The target is a DOD-type homing endonuclease domain-containing protein from a Chloroflexota bacterium.

Target sequence: MADPSTLADFLRANSYARVPDETRQEEGWGSYKKGYELRIVVKTQDDLKRVRKLLKDVHIKPGKAYRKAQQWVQPIYGKQAVHQLTALKSKKR

Starting antibody Fv, numbered sequentially along each chain: VH: QVQLVQSGAEVKKPGASVKVSCKASGYTFTESSIHWVRQAPGQGLEWMGYIEGDDGETEYNQKFKDRVTMTRDTSTSTVYMELSSLRSEDTAVYYCARLNYKELSLLYWGQGTLVTVSS VL: DVVMTQSPLSLPVTLGQPASISCRSSQSSELPGLDIFIHWFQQRPGQSPRRLIYKGSNRSSGVPDRFSGSGSGTDFTLKISRVEAEDVGVYYCSQLLGYTMTFGGGTKVEIK

Computed backbone of the complex, before any changes:
């Protein structure tokens, strides 16, 4: 697999969405506050810096990045932003 | 089918506030956001912001953020846009429009509400 | 802030002839795939805006096939292959980018 260089490439390489769970919304009320989230996962800090720049270039505020399982996780919050990134991920080249 | 019906025209004095309503029908109100777009006489479209139907979260155009408040009432499927500290340049037709998340765009528009600000 | 620049501002057209309206985003031209955030609206005199094209090139239901959208990078075009009298009005492009939406200044199409 070629190294990702565009936002769409990073999204296709390793990202996943987390959406509100209807069952948990009914049980816990915190589900709407958790809201829509998309996570982009990269291995290096250089890739993380690239992803954060690309997000800002499309006017999407990157959430606070964190380490998990020796990778960097870049969360993005908000229903409108998550739908836009999902559409970009799915766009055919 | 999908309808957005707005409240009637308003005449206001400078410094007052106006609250425009937008009643939605024909879709599940909580699955969509409502955007507000205004148009001054003879001018183009100007985006003001949006409110999410499900949780009421808002994003405002920076130009208006200190004067605009958007709210919703899920029991009546109605969105409200309130603009305070009105000036003559706020004279415009105010539209509500529904965002389609799959299509990333404003498919359904209300009929518009004329707000006139004059001394 | 994103600026959407339309040209021309006024477009007088002979019935049956083609019309072409362009729209340029001030957003960086090197961001591939941004056409999915570009949409086109028609506003006939005295009416609310009507969506014609979404995601760059997709025609809305009920919109005649004489309307087409194209473009990439920062440059986008709406074409009307054969202008009809009902096409008189103002045309707007828009970009939904992140949390905000921006409209172009509009192009007034008239029959000369």
């Amino acid at each position: 697999m070629a190294d990702p260089s565009t936002l769409a490439d990073f999204l296709r390489a390793n990202s996943y969405a987390r959406v509100p769970d209807e069952t948990r919304q009914e049980e816990g009320w915190g589900s709407y506050k958790k809201g829509y989230e998309l996570r982009i996962v990269v291995k290096t800090q250089d890739d993380l810096k690239r992803v954060r720049k690309l997000l800002k270039d499309v006017h999407i505020k990157p959430g606070k990045a964190y380490r998990k399982a020796q990778q960097w996780v870049q969360p993005i919050y908000g229903k409108q932003a998550v739908h836009q990134l999902t559409a970009l991920k799915s766009k055919k080249r | 089918q999908v309808q957005l019906v707005q409240s009637g025209a308003e005449v206001k004095k400078p410094g007052a506030s106006v609250k425009v309503s937008c009643k939605a029908s024909g879709y599940t109100f909580t699955e969509s956001s409502i955007h507000w777009v205004r148009q001054a006489p003879g001018q183009g479209l100007e985006w003001m912001g949006y409110i999410e139907g499900d949780d009421g979260e808002t994003e405002y155009n920076q130009k208006f953020k200190d004067r605009v408040t958007m709210t919703r009432d899920t029991s009546t499927s109605t969105v409200y846009m309130e603009l305070s500290s009105l000036r003559s340049e706020d004279t415009a037709v105010y539209y509500c429009a529904r965002l389609n998340y799959k299509e990333l765009s404003l498919l359904y528009w209300g009929q518009g509400t004329l707000v006139t600000v004059s001394s | 802030d994103v600026v959407m620049t339309q040209s021309p501002l006024s477009l007088p057209v002979t019935l049956g002839q083609p019309a072409s309206i362009s729209c340029r985003s001030s957003q960086s031209s090197e961001l591939p795939g941004l056409d999915i955030f570009i949409h086109w609206f028609q506003q006939r005199p005295g009416q609310s805006p009507r969506r014609l094209i979404y995601k760059g090139s997709n025609r809305s239901s009920g919109v005649p096939d004489r309307f087409s959208g194209s473009g990439s990078g920062t440059d986008f075009t709406l074409k009307i292959s054969r202008v009809e009298a009902e096409d008189v009005g103002v045309y707007y492009c828009s970009q939904l980018l992140g949390y905000t939406m921006t409209f172009g200044g509009g192009t007034k199409v008239e029959i000369k």

All structures described here, and all gains, losses and unchanged outcomes, are computed estimates rather than measurements.

## Candidate 1

With aspartate in place of H:Ser32 and proline in place of L:Leu97 (H: and L: mark the heavy and light chains; target residues are unprefixed), predicted binding is weaker. The leucine rests against Val58 and His59, which proline only grazes, and the aspartate scarcely reaches Lys79. Poorer packing is a plausible cause, although either mutation could contribute. The starting design is kept.

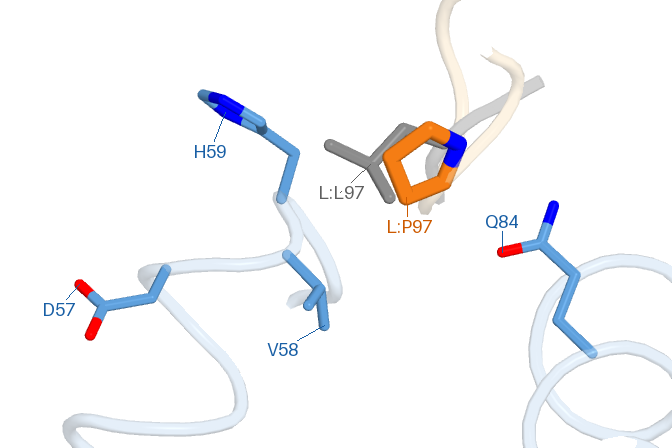
Proline in place of L:Leu97 near Val58 and His59, with the old side chain gray, the new one orange and target residues blue. The close-ups each come from a single predicted structure, whose polar contacts are dashed; the discussion ignores those that don't recur across predictions.

## Candidate 2

Leucine in place of L:Met101 leaves predicted binding about the same. Neither side chain at this CDR-L3 position steadily touches the target, and methionine stays.

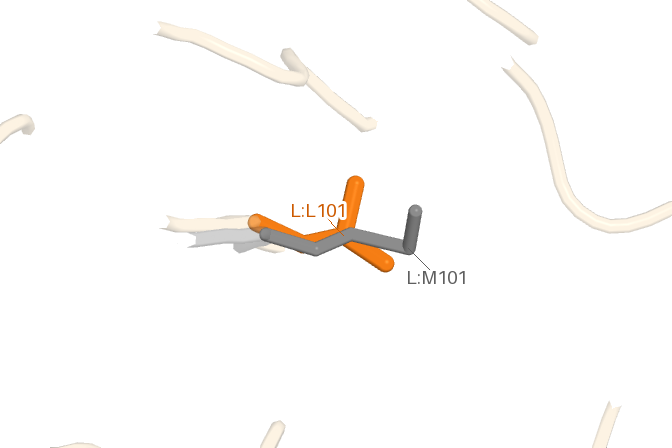
Leucine in place of L:Met101, with no target residue close enough to show.

## Candidate 3

Glutamate in place of H:Thr30 and serine in place of L:Gly98 make the design far less likely to bind, by the model. The threonine only brushes Lys79, whereas the glycine backbone hydrogen-bonds to Gln80, Gln84 and the Val58 backbone. A side chain might obstruct so close an approach, but the new complex is too uncertain to show this or to separate the mutations. Both are dropped.

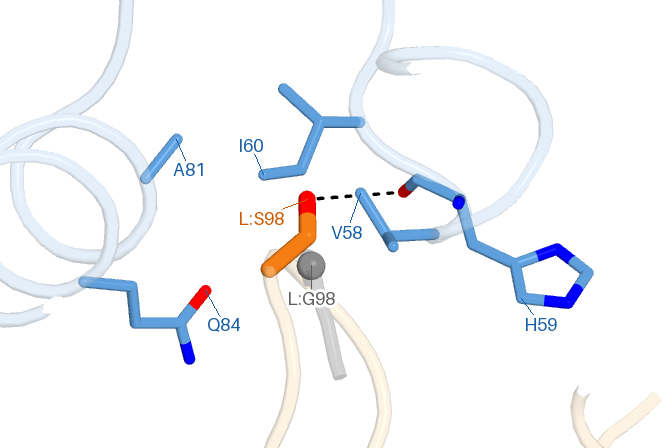
Serine in place of L:Gly98, near Val58, His59 and Gln84.

## Candidate 4

With isoleucine in place of L:Leu31 and tyrosine in place of L:Gly33, predicted binding is stronger. Both lie in CDR-L1. Isoleucine keeps the contact with Val58 but gives up Asp57. Where glycine hardly reaches Leu88 and Lys91, tyrosine lies against them, extends to Lys92 and Arg93, and hydrogen-bonds to the Arg93 backbone. The added surface may outweigh a lost salt bridge between H:Asp54 and Lys79, though neither mutation is tested alone. This becomes the best design so far.

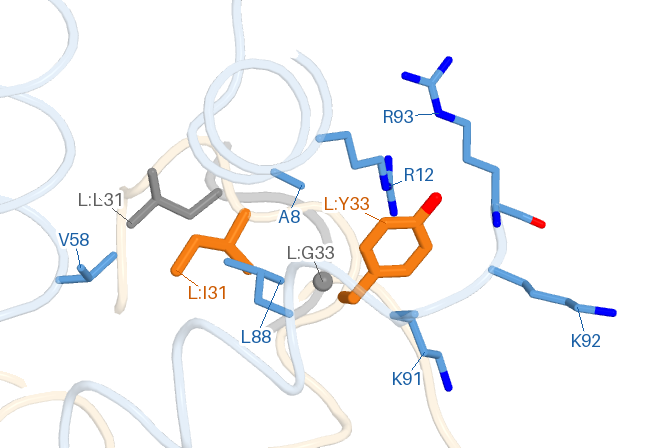
Isoleucine in place of L:Leu31 and tyrosine in place of L:Gly33, with Val58, Leu88, Lys91 and Arg93.

## Candidate 5

Lysine in place of L:Leu97 makes predicted binding much weaker. It retains the Val58 contact and adds a hydrogen bond to His59, but His59 loses its contacts with L:Val2 and L:Gln27. Placing a charge beside nonpolar Val58 may cost more than the new bond returns. Leucine is retained.

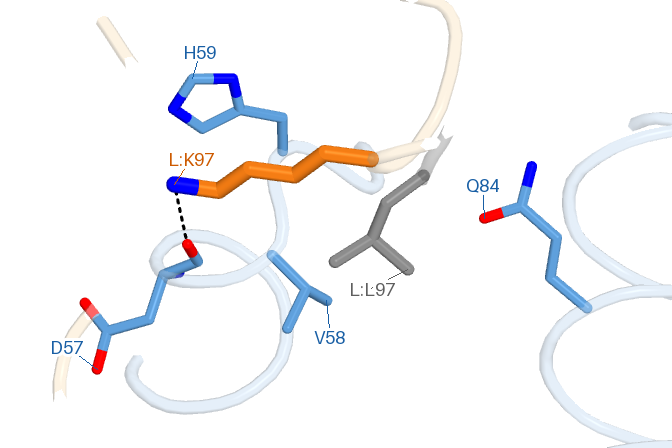
Lysine in place of L:Leu97, beside Val58 and His59.

## Candidate 6

The design with glutamine in place of H:Tyr101 is less likely to bind, by the model. This CDR-H3 tyrosine spans Lys79, Gln80 and His83, while glutamine misses Gln80. A broad ring probably covers this helical surface better than a flexible amide, and tyrosine stays.

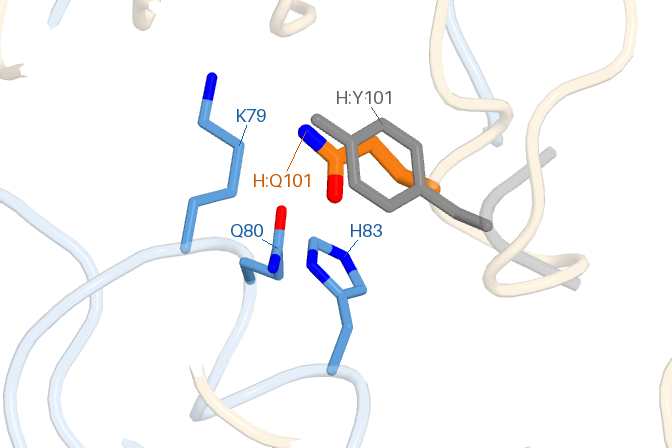
Glutamine in place of H:Tyr101, with Lys79, Gln80 and His83.

## Candidate 7

Combining glycine in place of H:Tyr101 with isoleucine in place of H:Leu104 gives much weaker predicted binding. Glycine leaves only a glancing contact with His83, while isoleucine, like leucine, meets His83 and Gln84. Losing the ring probably matters, as in candidate 6, but the altered branching may contribute too. Neither mutation is kept.

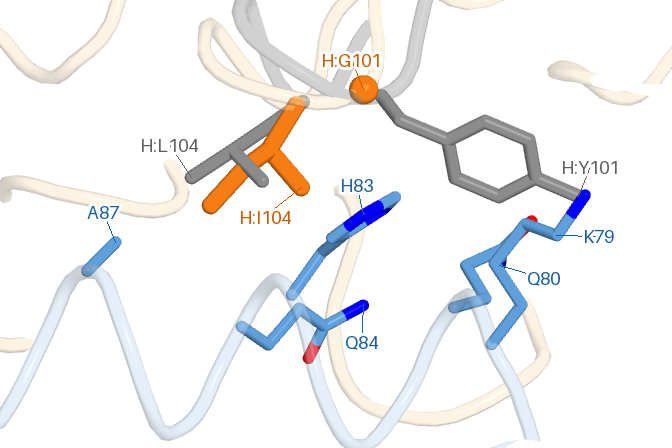
Glycine in place of H:Tyr101 and isoleucine in place of H:Leu104, with Lys79, Gln80, His83 and Gln84.

## Candidate 8

Leucine in place of L:Ile36 makes the design more likely to bind, by the model. This CDR-L1 position keeps Leu88 and Lys91 as neighbors and loses Ala87. Elsewhere, L:Glu30 gains a salt bridge to Lys53, though it also nears the like-charged Asp57, and L:Gly98 regains a backbone hydrogen bond to Val58 lost in candidate 4. The benefit may therefore come from how the loops settle. This is now the best design so far.

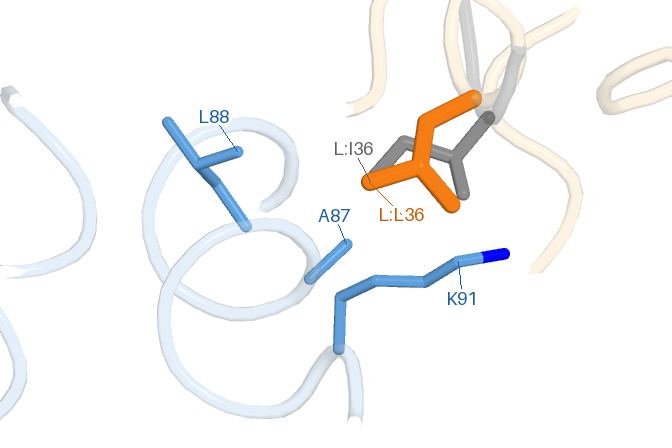
Leucine in place of L:Ile36, near Ala87, Leu88 and Lys91.

## Candidate 9

With valine in place of H:Leu104 and phenylalanine in place of L:Tyr99, predicted binding is far weaker. Valine still reaches His83 and Gln84. Phenylalanine preserves the ring's contacts with Ile60, Lys61 and Ala81, but lacks the hydroxyl that bonds to the Tyr77 backbone. The missing bond, the shorter aliphatic side chain or both could be responsible, and the pair is discarded.

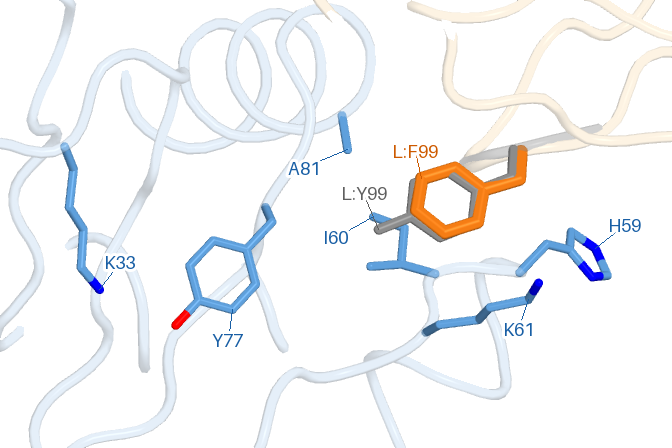
Phenylalanine in place of L:Tyr99, among Ile60, Lys61, Tyr77 and Ala81.

## Candidate 10

Asparagine in place of H:Asp55 and serine in place of L:Thr100 leave predicted binding essentially unchanged. Asparagine just brushes Gly35, where aspartate has no steady partner, and serine preserves threonine's contact with His59. These conservative mutations are not carried forward.

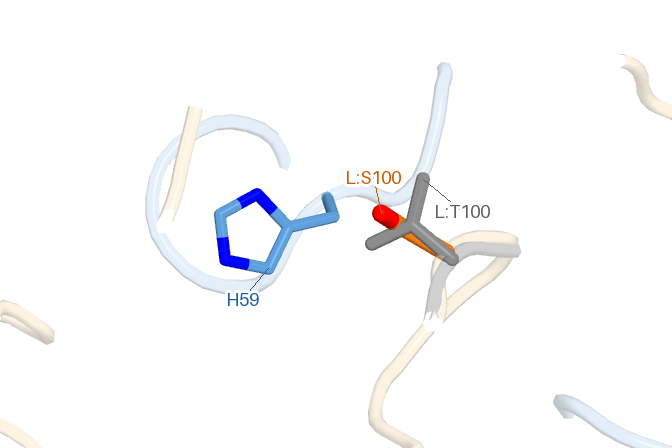
Serine in place of L:Thr100, beside His59.

## Candidate 11

Alanine in place of H:Leu104 makes the design much less likely to bind, by the model. The methyl group loses leucine's contacts with His83 and Gln84, and hydrogen bonds from H:Ser33 and H:Glu52 to Gln80 also disappear. This isolated mutation suggests that the leucine both covers the helix and supports neighboring contacts. It stays.

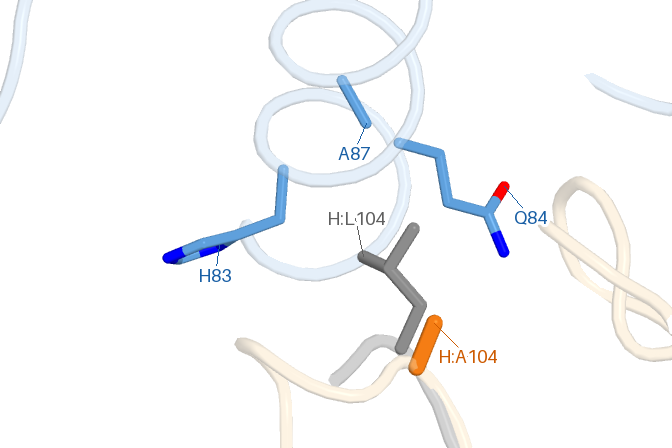
Alanine in place of H:Leu104, with His83, Gln84 and Ala87.

## Candidate 12

For phenylalanine in place of L:Leu97, predicted binding is weaker. The ring keeps Val58 but trades His59 for Ile60 and Gln84, while L:Gln27 loses its bond to the Asp57 backbone. Together with the proline and lysine results, this suggests that shape matters here as well as hydrophobicity. Leucine remains.

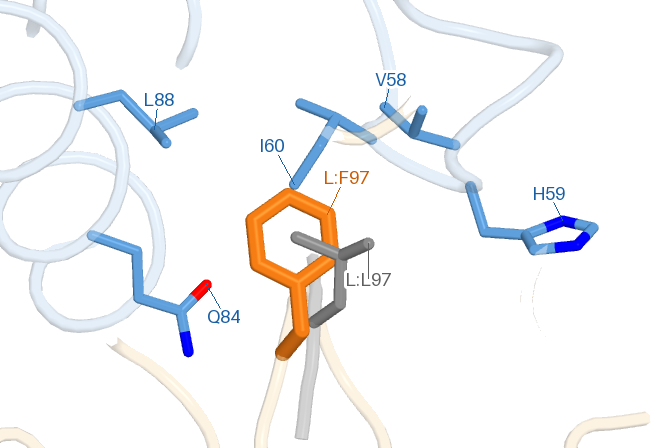
Phenylalanine in place of L:Leu97, near Val58, His59, Ile60 and Gln84.

## Candidate 13

Pairing leucine in place of L:Ile38 with serine in place of L:Thr100 gives weaker predicted binding. Neither residue at L:38 steadily contacts the target, serine this time loses His59, and the salt bridge from L:Glu30 to Lys53 breaks. Because the serine is tolerated in candidate 10, an indirect effect of L:Leu38 on CDR-L1 is plausible but unproven. Both mutations are dropped.

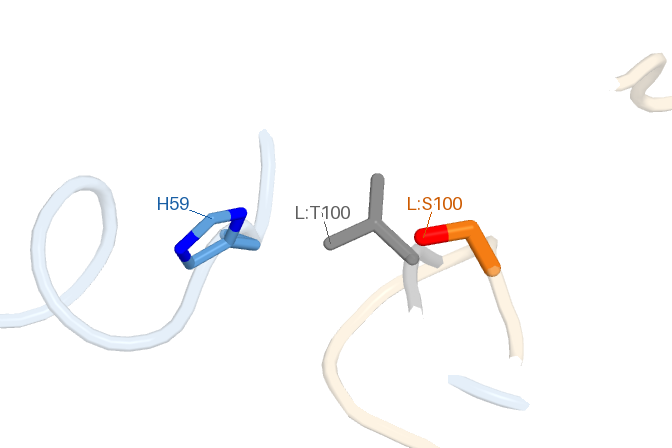
Serine in place of L:Thr100, shown with His59.

## Candidate 14

With asparagine in place of H:Tyr50, the design is about as likely to bind, by the model. Contact between this CDR-H2 position and Gln80 fades. Meanwhile, L:Tyr99 exchanges Ile60, Lys61 and its Tyr77 bond for contact with Gln80 and a bond to the Ala81 backbone, which may compensate. The mutation is not adopted.

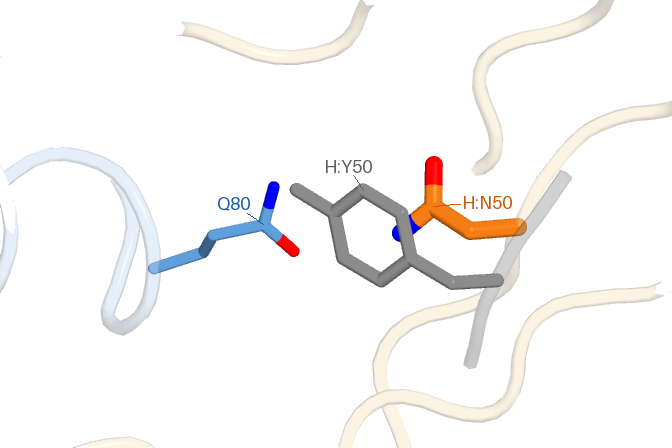
Asparagine in place of H:Tyr50, near Gln80.

## Candidate 15

Methionine in place of L:Asp35 makes little difference to predicted binding. The salt bridge to Lys91 is lost and methionine finds no lasting partner, while L:Tyr33 gains a hydrogen bond to Arg12. The bridge may be worth little, or the new bond may offset its loss. Aspartate is kept.

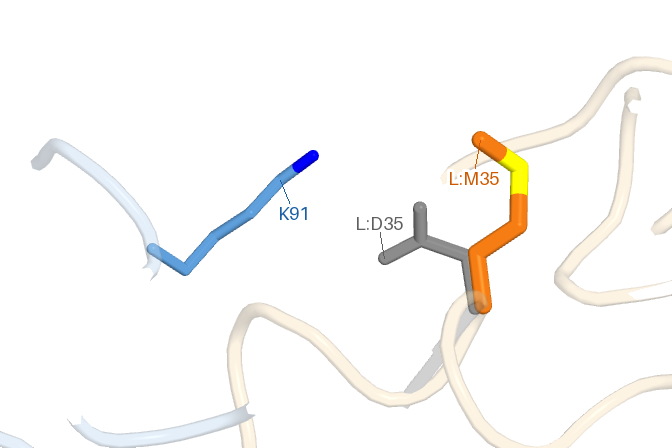
Methionine in place of L:Asp35, near Lys91.

## Candidate 16

When leucine stands in place of L:Phe37, predicted binding is much weaker. Both side chains touch Gln84, so the local contacts do not explain the drop. Losses elsewhere, including the L:Glu30 salt bridge to Lys53, hint that the ring helps position the loops. Phenylalanine stays.

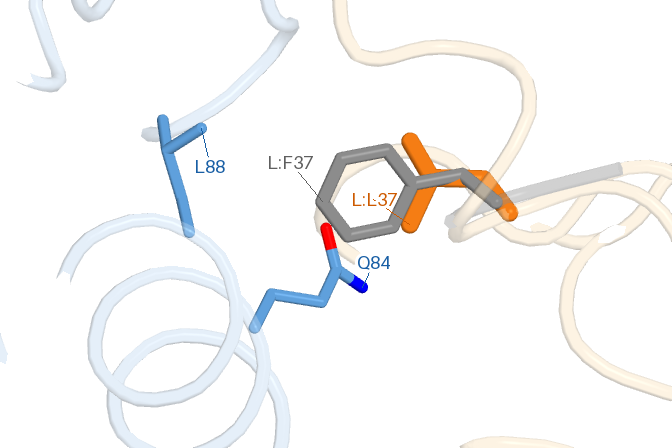
Leucine in place of L:Phe37, with Gln84 and Leu88.

## Candidate 17

Leucine in place of H:Asp55 leaves predicted binding roughly level. Unlike aspartate, it settles against Lys33, Lys34 and Gly35, but this polar patch probably offers little reward for a hydrophobic side chain. The mutation is not retained.

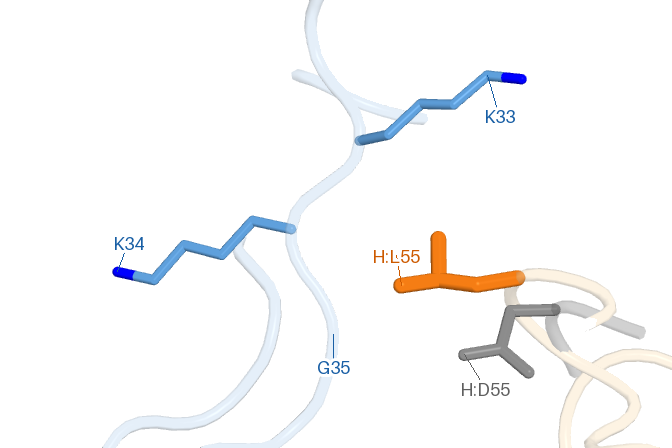
Leucine in place of H:Asp55, beside Lys33, Lys34 and Gly35.

## The resulting design

Candidate 8 is the best overall, with far stronger predicted binding than the starting design. It carries isoleucine in place of L:Leu31, tyrosine in place of L:Gly33 and leucine in place of L:Ile36.

Final sequence: VH: QVQLVQSGAEVKKPGASVKVSCKASGYTFTESSIHWVRQAPGQGLEWMGYIEGDDGETEYNQKFKDRVTMTRDTSTSTVYMELSSLRSEDTAVYYCARLNYKELSLLYWGQGTLVTVSS VL: DVVMTQSPLSLPVTLGQPASISCRSSQSSEIPYLDLFIHWFQQRPGQSPRRLIYKGSNRSSGVPDRFSGSGSGTDFTLKISRVEAEDVGVYYCSQLLGYTMTFGGGTKVEIK

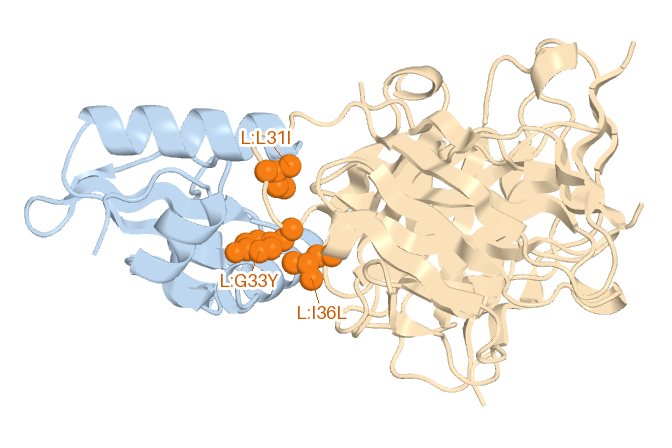
The whole final complex, with the target pale blue, the binder pale orange and the mutated side chains as orange spheres.

The predictions favor a binder that covers both the Val58 to Lys61 stretch and the surface from Lys79 to Arg93. In CDR-L1, they favor L:Ile31 against Val58 together with L:Tyr33 across Leu88, Lys91 and Arg93, leucine at L:36, and the ring of L:Phe37 beside Gln84. CDR-H3 does best with the aromatic H:Tyr101 and the bulky aliphatic H:Leu104 around His83. In CDR-L3, leucine is preferred at L:97, and paired mutations more tentatively support keeping glycine at L:98 and the hydroxyl of L:Tyr99.

The changes to avoid, by the model, are a charge or a large ring at L:97, truncation of H:Leu104, and loss of the ring at H:101 or L:37. Positions H:50, H:55, L:35 and L:101 tolerate the replacements tried, but none of these strengthens predicted binding.